# Designing a minibinder for a ribosomal subunit interface protein

The target is a ribosomal subunit interface protein from unclassified Candidatus Micrarchaeota, possibly just one domain of it.

Target sequence: MEIGYMVLRRIKRKARALRGKVFSKLGYVPANVTVSGLKAGEQVFQESVLEECRSSLRKIRKRVRASELKVHVKSSQRGKGRRFEIKGTVILVHGMLHASASDRDLYLALTRVLYELEHAAMHSRK

Starting binder sequence: QSEDDREMERLYEERGRKRFKQLLDKVEADPKSQLAKQLRAFVRENGLERTVASQDPELRERLKRLVEAQ

The predicted pose of the binder on its target:
């Protein structure tokens, strides 16, 4: 019964696209990007990190067939203050792209990871 | 090259600063929001130097005013 599976996939794609349009108007971001690991005190950054990741995934999709971008944020306070370690993974049809960076500045670590993923996508198109 | 590395760092910083500025715009538009409360709480716990605004005097001053207004 593969016909039901194909219809369900089409419905899931349409629902995801519709949710994206509605959530854009309300300031929400579509669900094909995952941002995890931000602590309760760091939730203020969740939406802005999601927005930046979605922008990056759009750029990556211009180069390769990518289905998902996963970003994990880990913060630690050890010795000289808080550091953010960010790991990014792009899911491809034939594999994955990985990048990581850390910095005391969350957004600097994020943009380094995203830039590296964008660059890796340009080379993996082969 | 060292010059290419510097240009890349400027691009990373510009992307990060732009995104933080958008967050700050939202918070200033609604200072009583949960987002504004969360940003003030984060800055009080970690200090201004733990935010992207630490290298931009204008954004740092805006953030400082937001925190002190509470």
């Amino acid at each position: 019964m593969e016909i039901g599976y194909m219809v369900l996939r089409r419905i899931k794609r349409k629902a995801r696209a519709l949710r994206g349009k509605v959530f854009s108007k309300l300031g929400y971001v579509p669900a094909n990007v995952t941002v995890s690991g931000l602590k309760a005190g760091e939730q203020v950054f969740q939406e802005s990190v999601l927005e930046e990741c979605r922008s990056s995934l759009r750029k990556i999709r211009k180069r390769v067939r990518a289905s998902e971008l996963k970003v994990h944020v880990k913060s630690s306070q050890r010795g000289k203050g808080r550091r953010f370690e960010i790991k990014g993974t792009v899911i491809l049809v034939h594999g994955m792209l990985h990048a990581s960076a850390s910095d005391r500045d969350l957004y600097l670590a994020l943009t380094r990871v995203l830039y590296e993923l964008e660059h890796a996508a340009m080379h993996s198109r082969k | 090259q060292s010059e290419d590395d510097r240009e890349m760092e400027r691009l990373y910083e510009e992307r990060g600063r732009k995104r933080f500025k958008q967050l700050l715009d939202k918070v200033e538009a609604d200072p009583k929001s949960q987002l504004a409360k969360q940003l003030r709480a984060f800055v009080r716990e970690n200090g201004l130097e733990r935010t992207v605004a630490s290298q931009d005097p204008e954004l740092r001053e805006r953030l400082k005013r937001l925190v002190e207004a509470q």

All structures and binding effects described here are computed predictions, and none has been measured.

## Along the target's helix from V44 to E52

With R19K, the binder's predicted association with the target seems to hold. R19, in the binder's first helix, packs against the target's S48, E51, E52 and Y107 and forms salt bridges with both glutamates. Lysine keeps the positive charge and the bridges, although it no longer packs against E51. The similar chemistry probably explains the similar result. The starting design remains the running best.

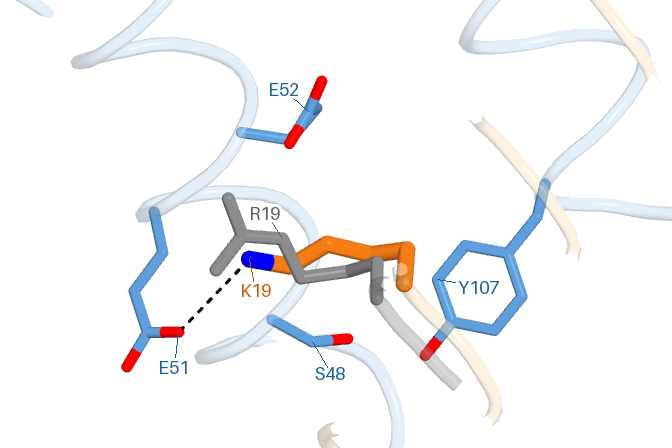
R19K beside the target's S48, E51, E52 and Y107, with the old side chain in gray, the new one in orange and target residues in blue. These views use one predicted model apiece and draw its polar contacts as dashes; only those that persist from model to model count as bonds in the text.

Carrying L39I, the binder is expected to attach far less firmly. L39, in the second helix, rests against the target's V44, whereas the isoleucine design has no reliable pose from which to read contacts. The two side chains are isomers, but isoleucine branches closer to the backbone, which may suit this helix or its fit against V44 poorly. Leucine stays.

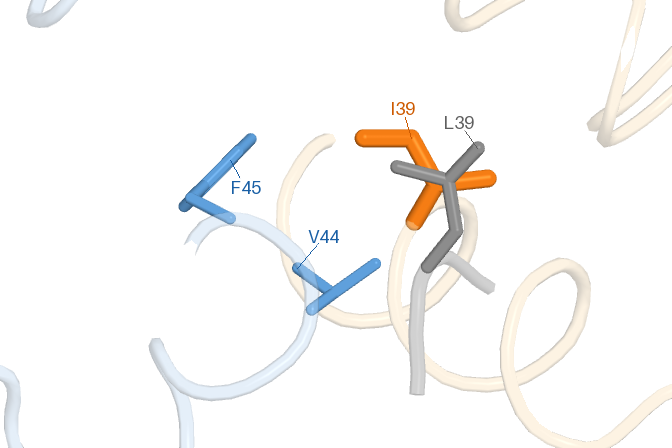
L39I near the target's V44 and F45.

## The binder's loop and first helix

If R50S+V52I were made, binding would probably be improved. Both positions lie in a binder loop. R50 hydrogen-bonds to the backbone of the target's K80 and touches G81, but it also sits near the like charge of R104. Serine removes that potential repulsion and bonds to the backbone of R82 instead. At binder position 52, valine's packing against the target's D105 and Y107 gives way to a backbone hydrogen bond with D105 and packing against L108. This design alone cannot tell us which replacement matters. It becomes the running best.

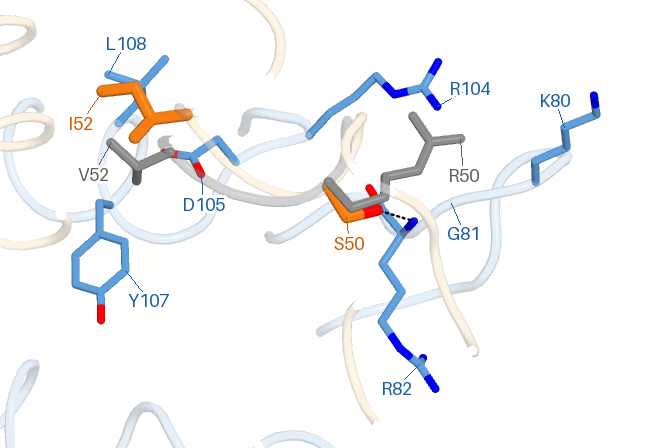
R50S+V52I with the target's K80, G81, R82, R104, D105, Y107 and L108.

Next to the running best, the L11K+E13D variant is predicted to bind about equally well. In the first helix, L11 leans on the target's Y115, while lysine finds no lasting partner. The neighboring replacement trades E13's packing against the target's L108 for a salt bridge with R112. These effects may cancel, or both may be small. Neither replacement is kept.

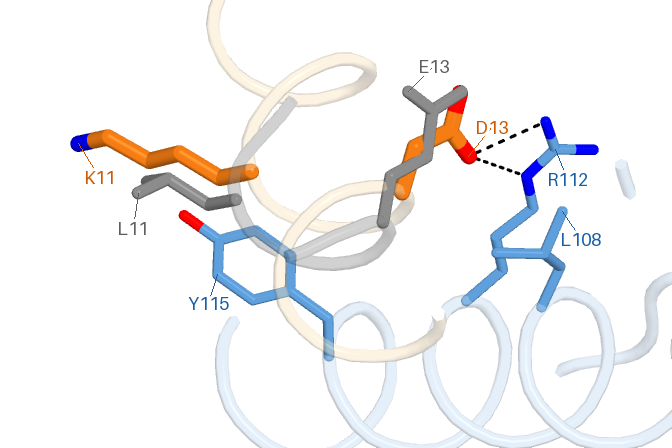
L11K+E13D near the target's L108, R112 and Y115.

Versus the running best, I52V binds about equally well in the prediction. Restoring valine to the loop gives up the backbone bond to the target's D105 and the contact with L108, leaving only packing against D105. This design differs from the start by R50S alone, so serine is the likely source of the earlier gain. The running best keeps I52.

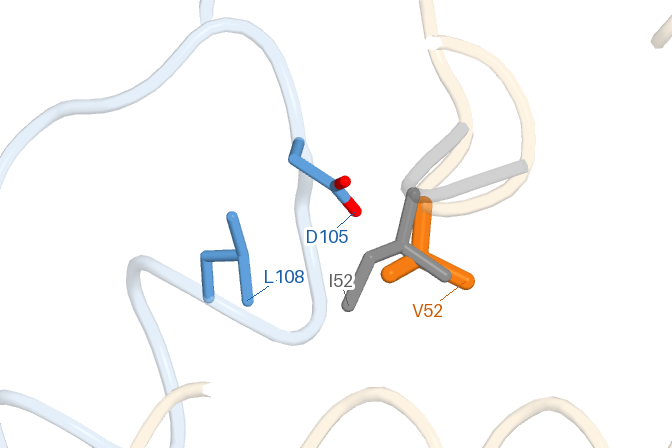
I52V beside the target's D105 and L108.

With F20Q, the modelled association seems to deteriorate. F20, in the first helix, packs its ring against the target's Y107. Glutamine still reaches Y107 and adds a hydrogen bond to D105, but the binder's S50 and I52 lose their bonds to the target's R82 and D105. A flexible, polar side chain is apparently a poor substitute for the ring, even when it brings a new hydrogen bond. F20 stays.

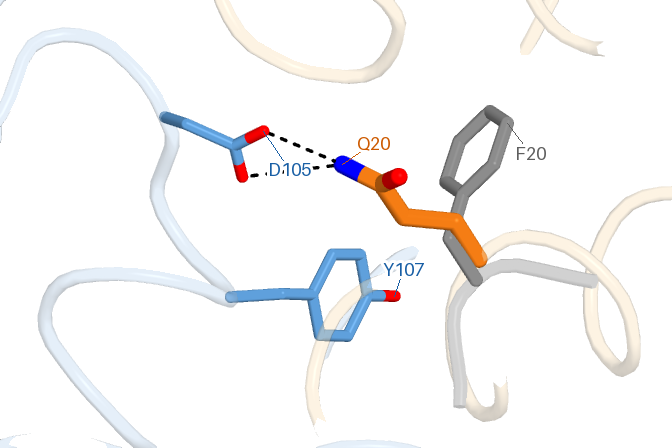
F20Q beside the target's D105 and Y107.

Carrying L11W, the binder is predicted to attach less firmly. Tryptophan packs against the target's Y115, just as leucine does. Further along the helix, however, the binder's Y12 loses its backbone hydrogen bond to the target's T111, and R15 and R19 lose some packing, although E9 regains a salt bridge with the target's R112. The bulky ring may nudge the helix out of position. The replacement is dropped.

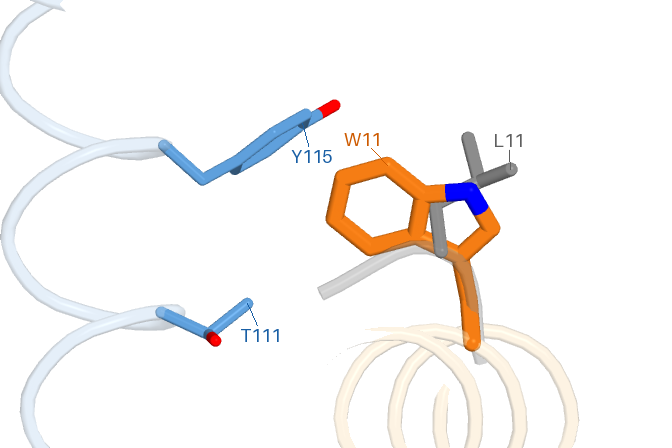
L11W near the target's T111 and Y115.

If F20I+I52M were made, binding would probably be severely compromised. Isoleucine at binder position 20 makes no stable contact with the target, so the ring's packing against Y107 is gone. In the loop, methionine keeps the backbone bond to the target's D105 and the L108 contact, and also packs against D105 and Y107. Given the F20Q result, losing the ring is the likelier problem, though methionine could contribute. Neither is carried forward.

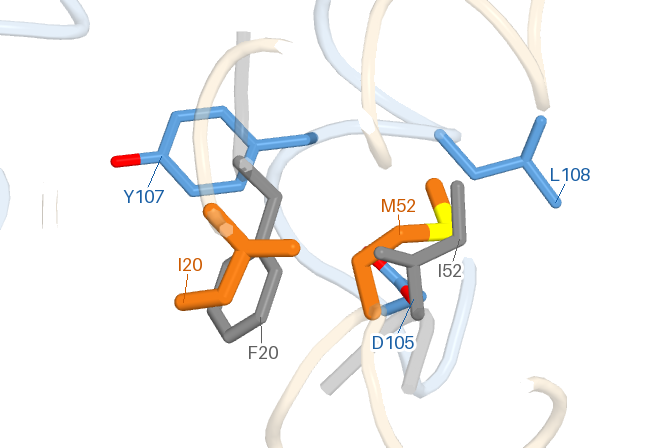
F20I+I52M with the target's D105, Y107 and L108.

Next to the running best, the Y12H+R15V variant is expected to bind about as well. Histidine preserves Y12's packing against the target's T111, R112 and Y115, but not the backbone bond to T111. Valine keeps only R15's contact with T111, shedding the salt bridges to E52 and E118 along with an unfavorable approach to K59. Relief from that like charge may offset the losses, as may new bonds from the binder's E9 to the target's R112 and from R19 to T111. The running best is unchanged.

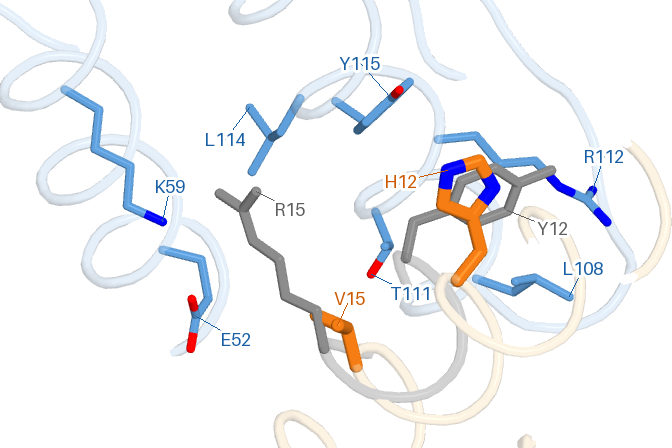
Y12H+R15V among the target's E52, K59, T111, R112 and Y115.

## The second helix near the target's F45 and R82

Versus the running best, F42L is predicted to bind far worse. The binder's F42 packs against the target's F45 and F84, forming a cluster of aromatic rings. With leucine, no dependable pose emerges. Leucine is hydrophobic too, but it is smaller and has no flat face, so it probably cannot fill the same space. The replacement is discarded.

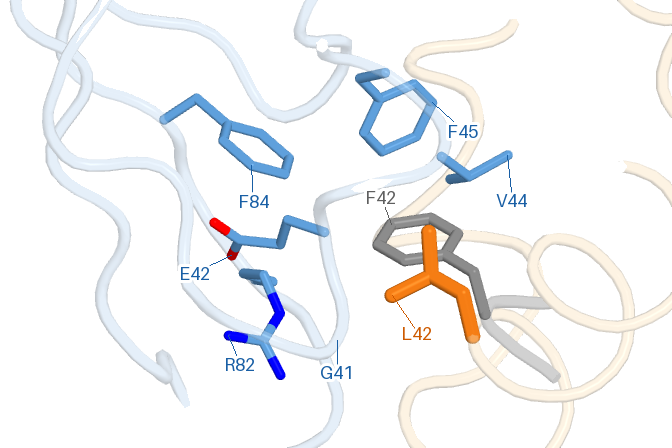
F42L near the target's V44, F45, R82 and F84.

With N46L, the computed association seems to deteriorate sharply. The binder's N46 both packs against the target's R82 and hydrogen-bonds to it. Leucine is similar in size and keeps the packing, but its side chain cannot form the bond. This suggests that the polar amide matters beside the arginine. N46 stays.

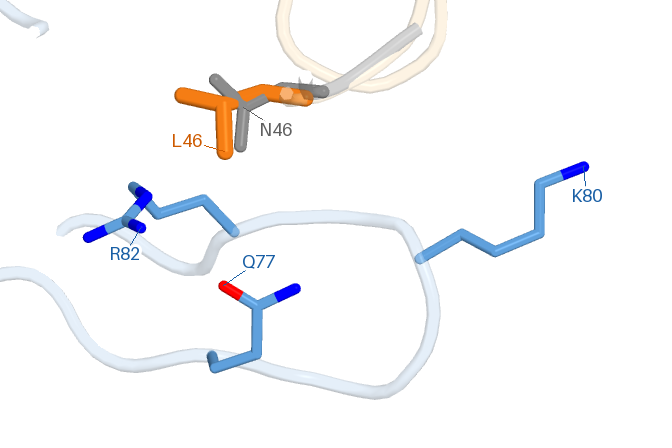
N46L beside the target's Q77, K80 and R82.

## The first helix near the target's E52 and T111

Carrying R15L, the binder is expected to attach much less firmly. Arginine spans the target's E52, T111, Y115 and E118, while leucine only grazes E52. The binder's Y12 also loses its backbone bond to T111, and R19 loses packing against the target's S48 and E51. Missing salt bridges cannot be the whole explanation, because valine lacks them too and is tolerated alongside Y12H. Valine keeps contact with T111, so losing that contact may be part of leucine's problem. R15 stays.

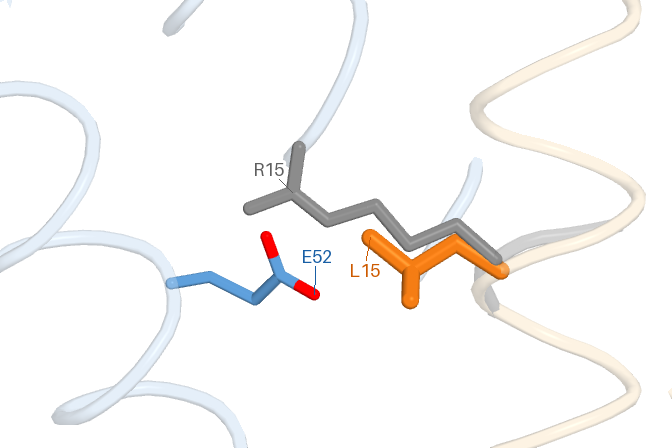
R15L near the target's E52, with the old binder laid onto the new pose.

If E13I+R15K were made, binding would probably be compromised. Isoleucine packs against the target's L108, as E13 does. Lysine retains the E52 salt bridge and the T111 contact, but no longer reaches E118 or Y115, and it remains near the positive K59. It may therefore keep arginine's drawback with fewer of its benefits, although the two replacements cannot be judged separately. Both are dropped.

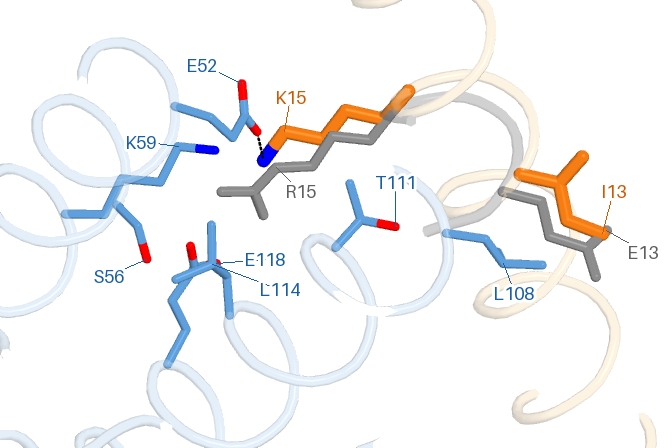
E13I+R15K with the target's E52, K59, L108, T111 and E118.

## Across both binder helices

Next to the running best, the Q38M+F42Y variant is predicted to bind better. In the second helix, methionine keeps Q38's contact with the target's V44 and extends to Q43. Tyrosine preserves an aromatic ring against the target's F45, and packs against R82 in place of F84. The binder's E45 gains a salt bridge to R82, while S50 loses its bond to that residue's backbone. More nonpolar packing and a better fit around R82 are both plausible causes, so the credit belongs to the pair. This design becomes the running best.

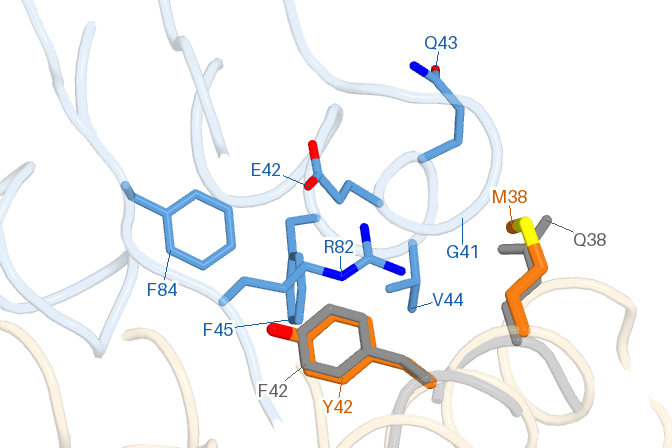
Q38M+F42Y with the target's Q43, V44, F45, R82 and F84.

Versus the running best, R19A is also predicted to bind better. Alanine still packs against the target's E52 and Y107, but gives up the S48 contact and the salt bridges to E51 and E52. The binder's R15 loses its bridge to E52 as well. The contacts alone do not explain the gain. Exposed salt bridges often contribute little because water competes for the charges, and a small residue that favors helices may seat more easily than arginine or lysine. R19A joins the running best.

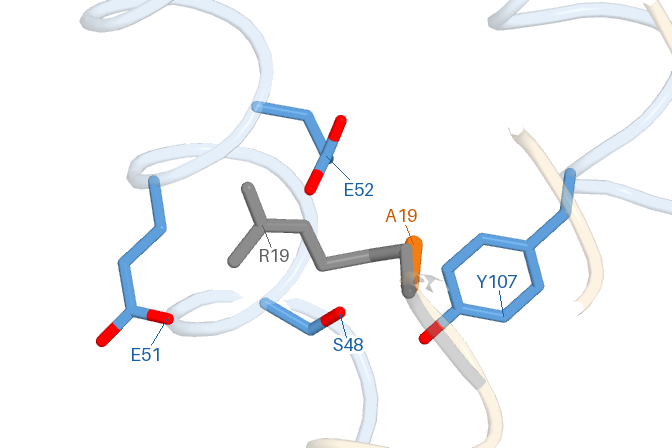
R19A beside the target's S48, E51, E52 and Y107.

With Y12F, the predicted association seems to hold. Phenylalanine packs against the target's R112 and Y115 as tyrosine does, and the hydrogen bond to T111 survives because it involves the backbone. The hydroxyl thus appears dispensable. The running best keeps Y12.

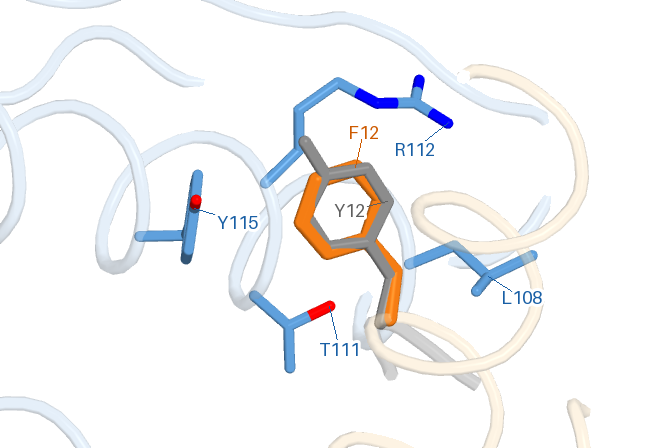
Y12F near the target's L108, T111, R112 and Y115.

Carrying A19D+N46D, the binder is expected to attach far less firmly. Aspartate at binder position 19 keeps alanine's packing but puts a negative charge beside the target's E52. At binder position 46, aspartate turns the hydrogen bond with the target's R82 into a salt bridge. Repulsion from E52 is the more obvious suspect, but the new bridge does not rescue the design, and N46D could itself be harmful. Neither replacement is kept.

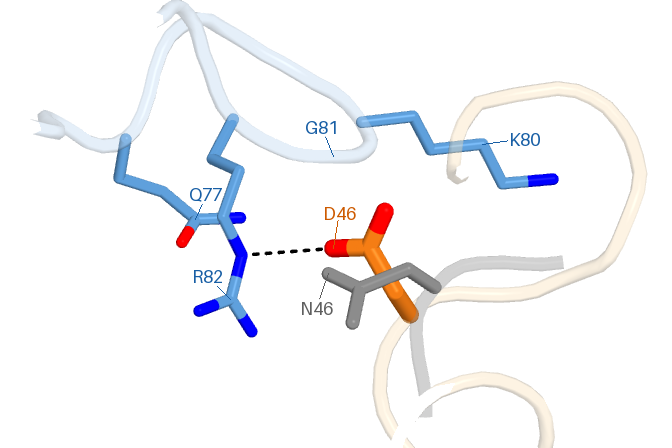
N46D beside the target's Q77, K80, G81 and R82.

If K26H+N46Y were made, binding would probably be compromised. K26, in the first helix, forms a salt bridge with the target's E51, whereas histidine, shorter and mostly neutral, has no persistent target contact. Tyrosine packs against the target's R82 without asparagine's hydrogen bond, and the binder's E45 loses its bridge to R82 too. Either replacement could be responsible, though the lost hydrogen bond recalls N46L. Both are dropped.

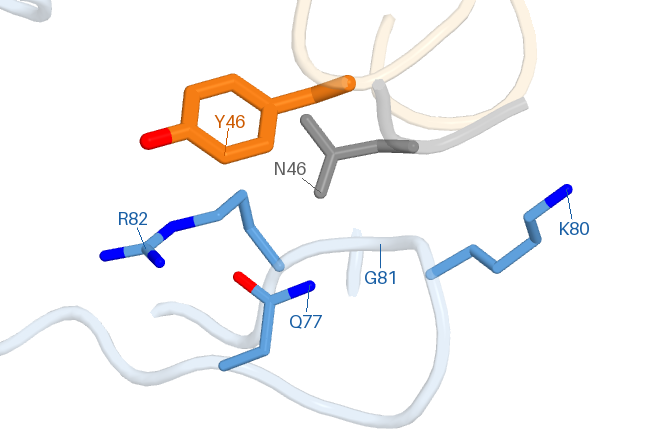
N46Y beside the target's Q77, K80, G81 and R82.

## The whole interface

The best design overall carries R19A+Q38M+F42Y+R50S+V52I. It is predicted to bind far better than the starting design, and its interface is modelled with confidence.

Final binder sequence: QSEDDREMERLYEERGRKAFKQLLDKVEADPKSQLAKMLRAYVRENGLESTIASQDPELRERLKRLVEAQ

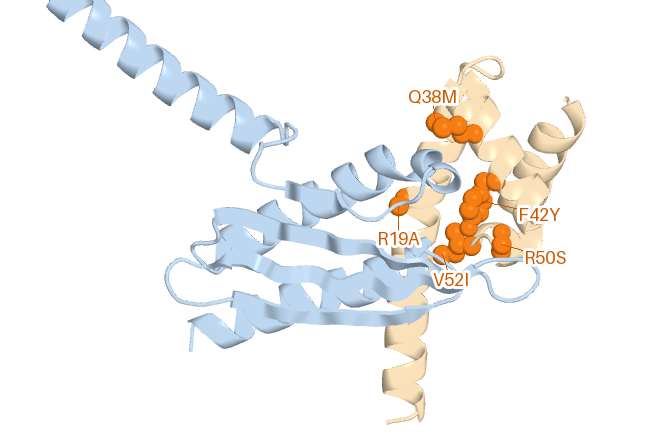
The final complex, with the target in pale blue, the binder in pale orange and the side chains that differ from the start as orange spheres.

The predictions favor a binder that covers the target's V44 and F45 with well-fitting nonpolar side chains, here L23, L35, M38, L39 and the ring of Y42. Shape matters as much as hydrophobicity: binder position 39 prefers leucine to isoleucine, and position 42 appears to need an aromatic ring. So does position 20, against the target's Y107. At binder position 12, tyrosine and phenylalanine serve equally well against the target's R112 and Y115, while bulky tryptophan at position 11 is best avoided.

Around the target's R82, the predictions favor asparagine at binder position 46, with E45 supplying a salt bridge. In the loop they favor a small, neutral serine at position 50 over an arginine near the target's R104, and accept valine or isoleucine at position 52.

Along the first helix, arginine is a sound choice at binder position 15 and leucine a poor one. K26 is worth keeping opposite the target's E51, though its contribution is never isolated. At binder position 19, the predictions favor alanine over a long, positive side chain, despite the salt bridges given up, and an acidic residue there, next to the target's E52, is probably one to avoid.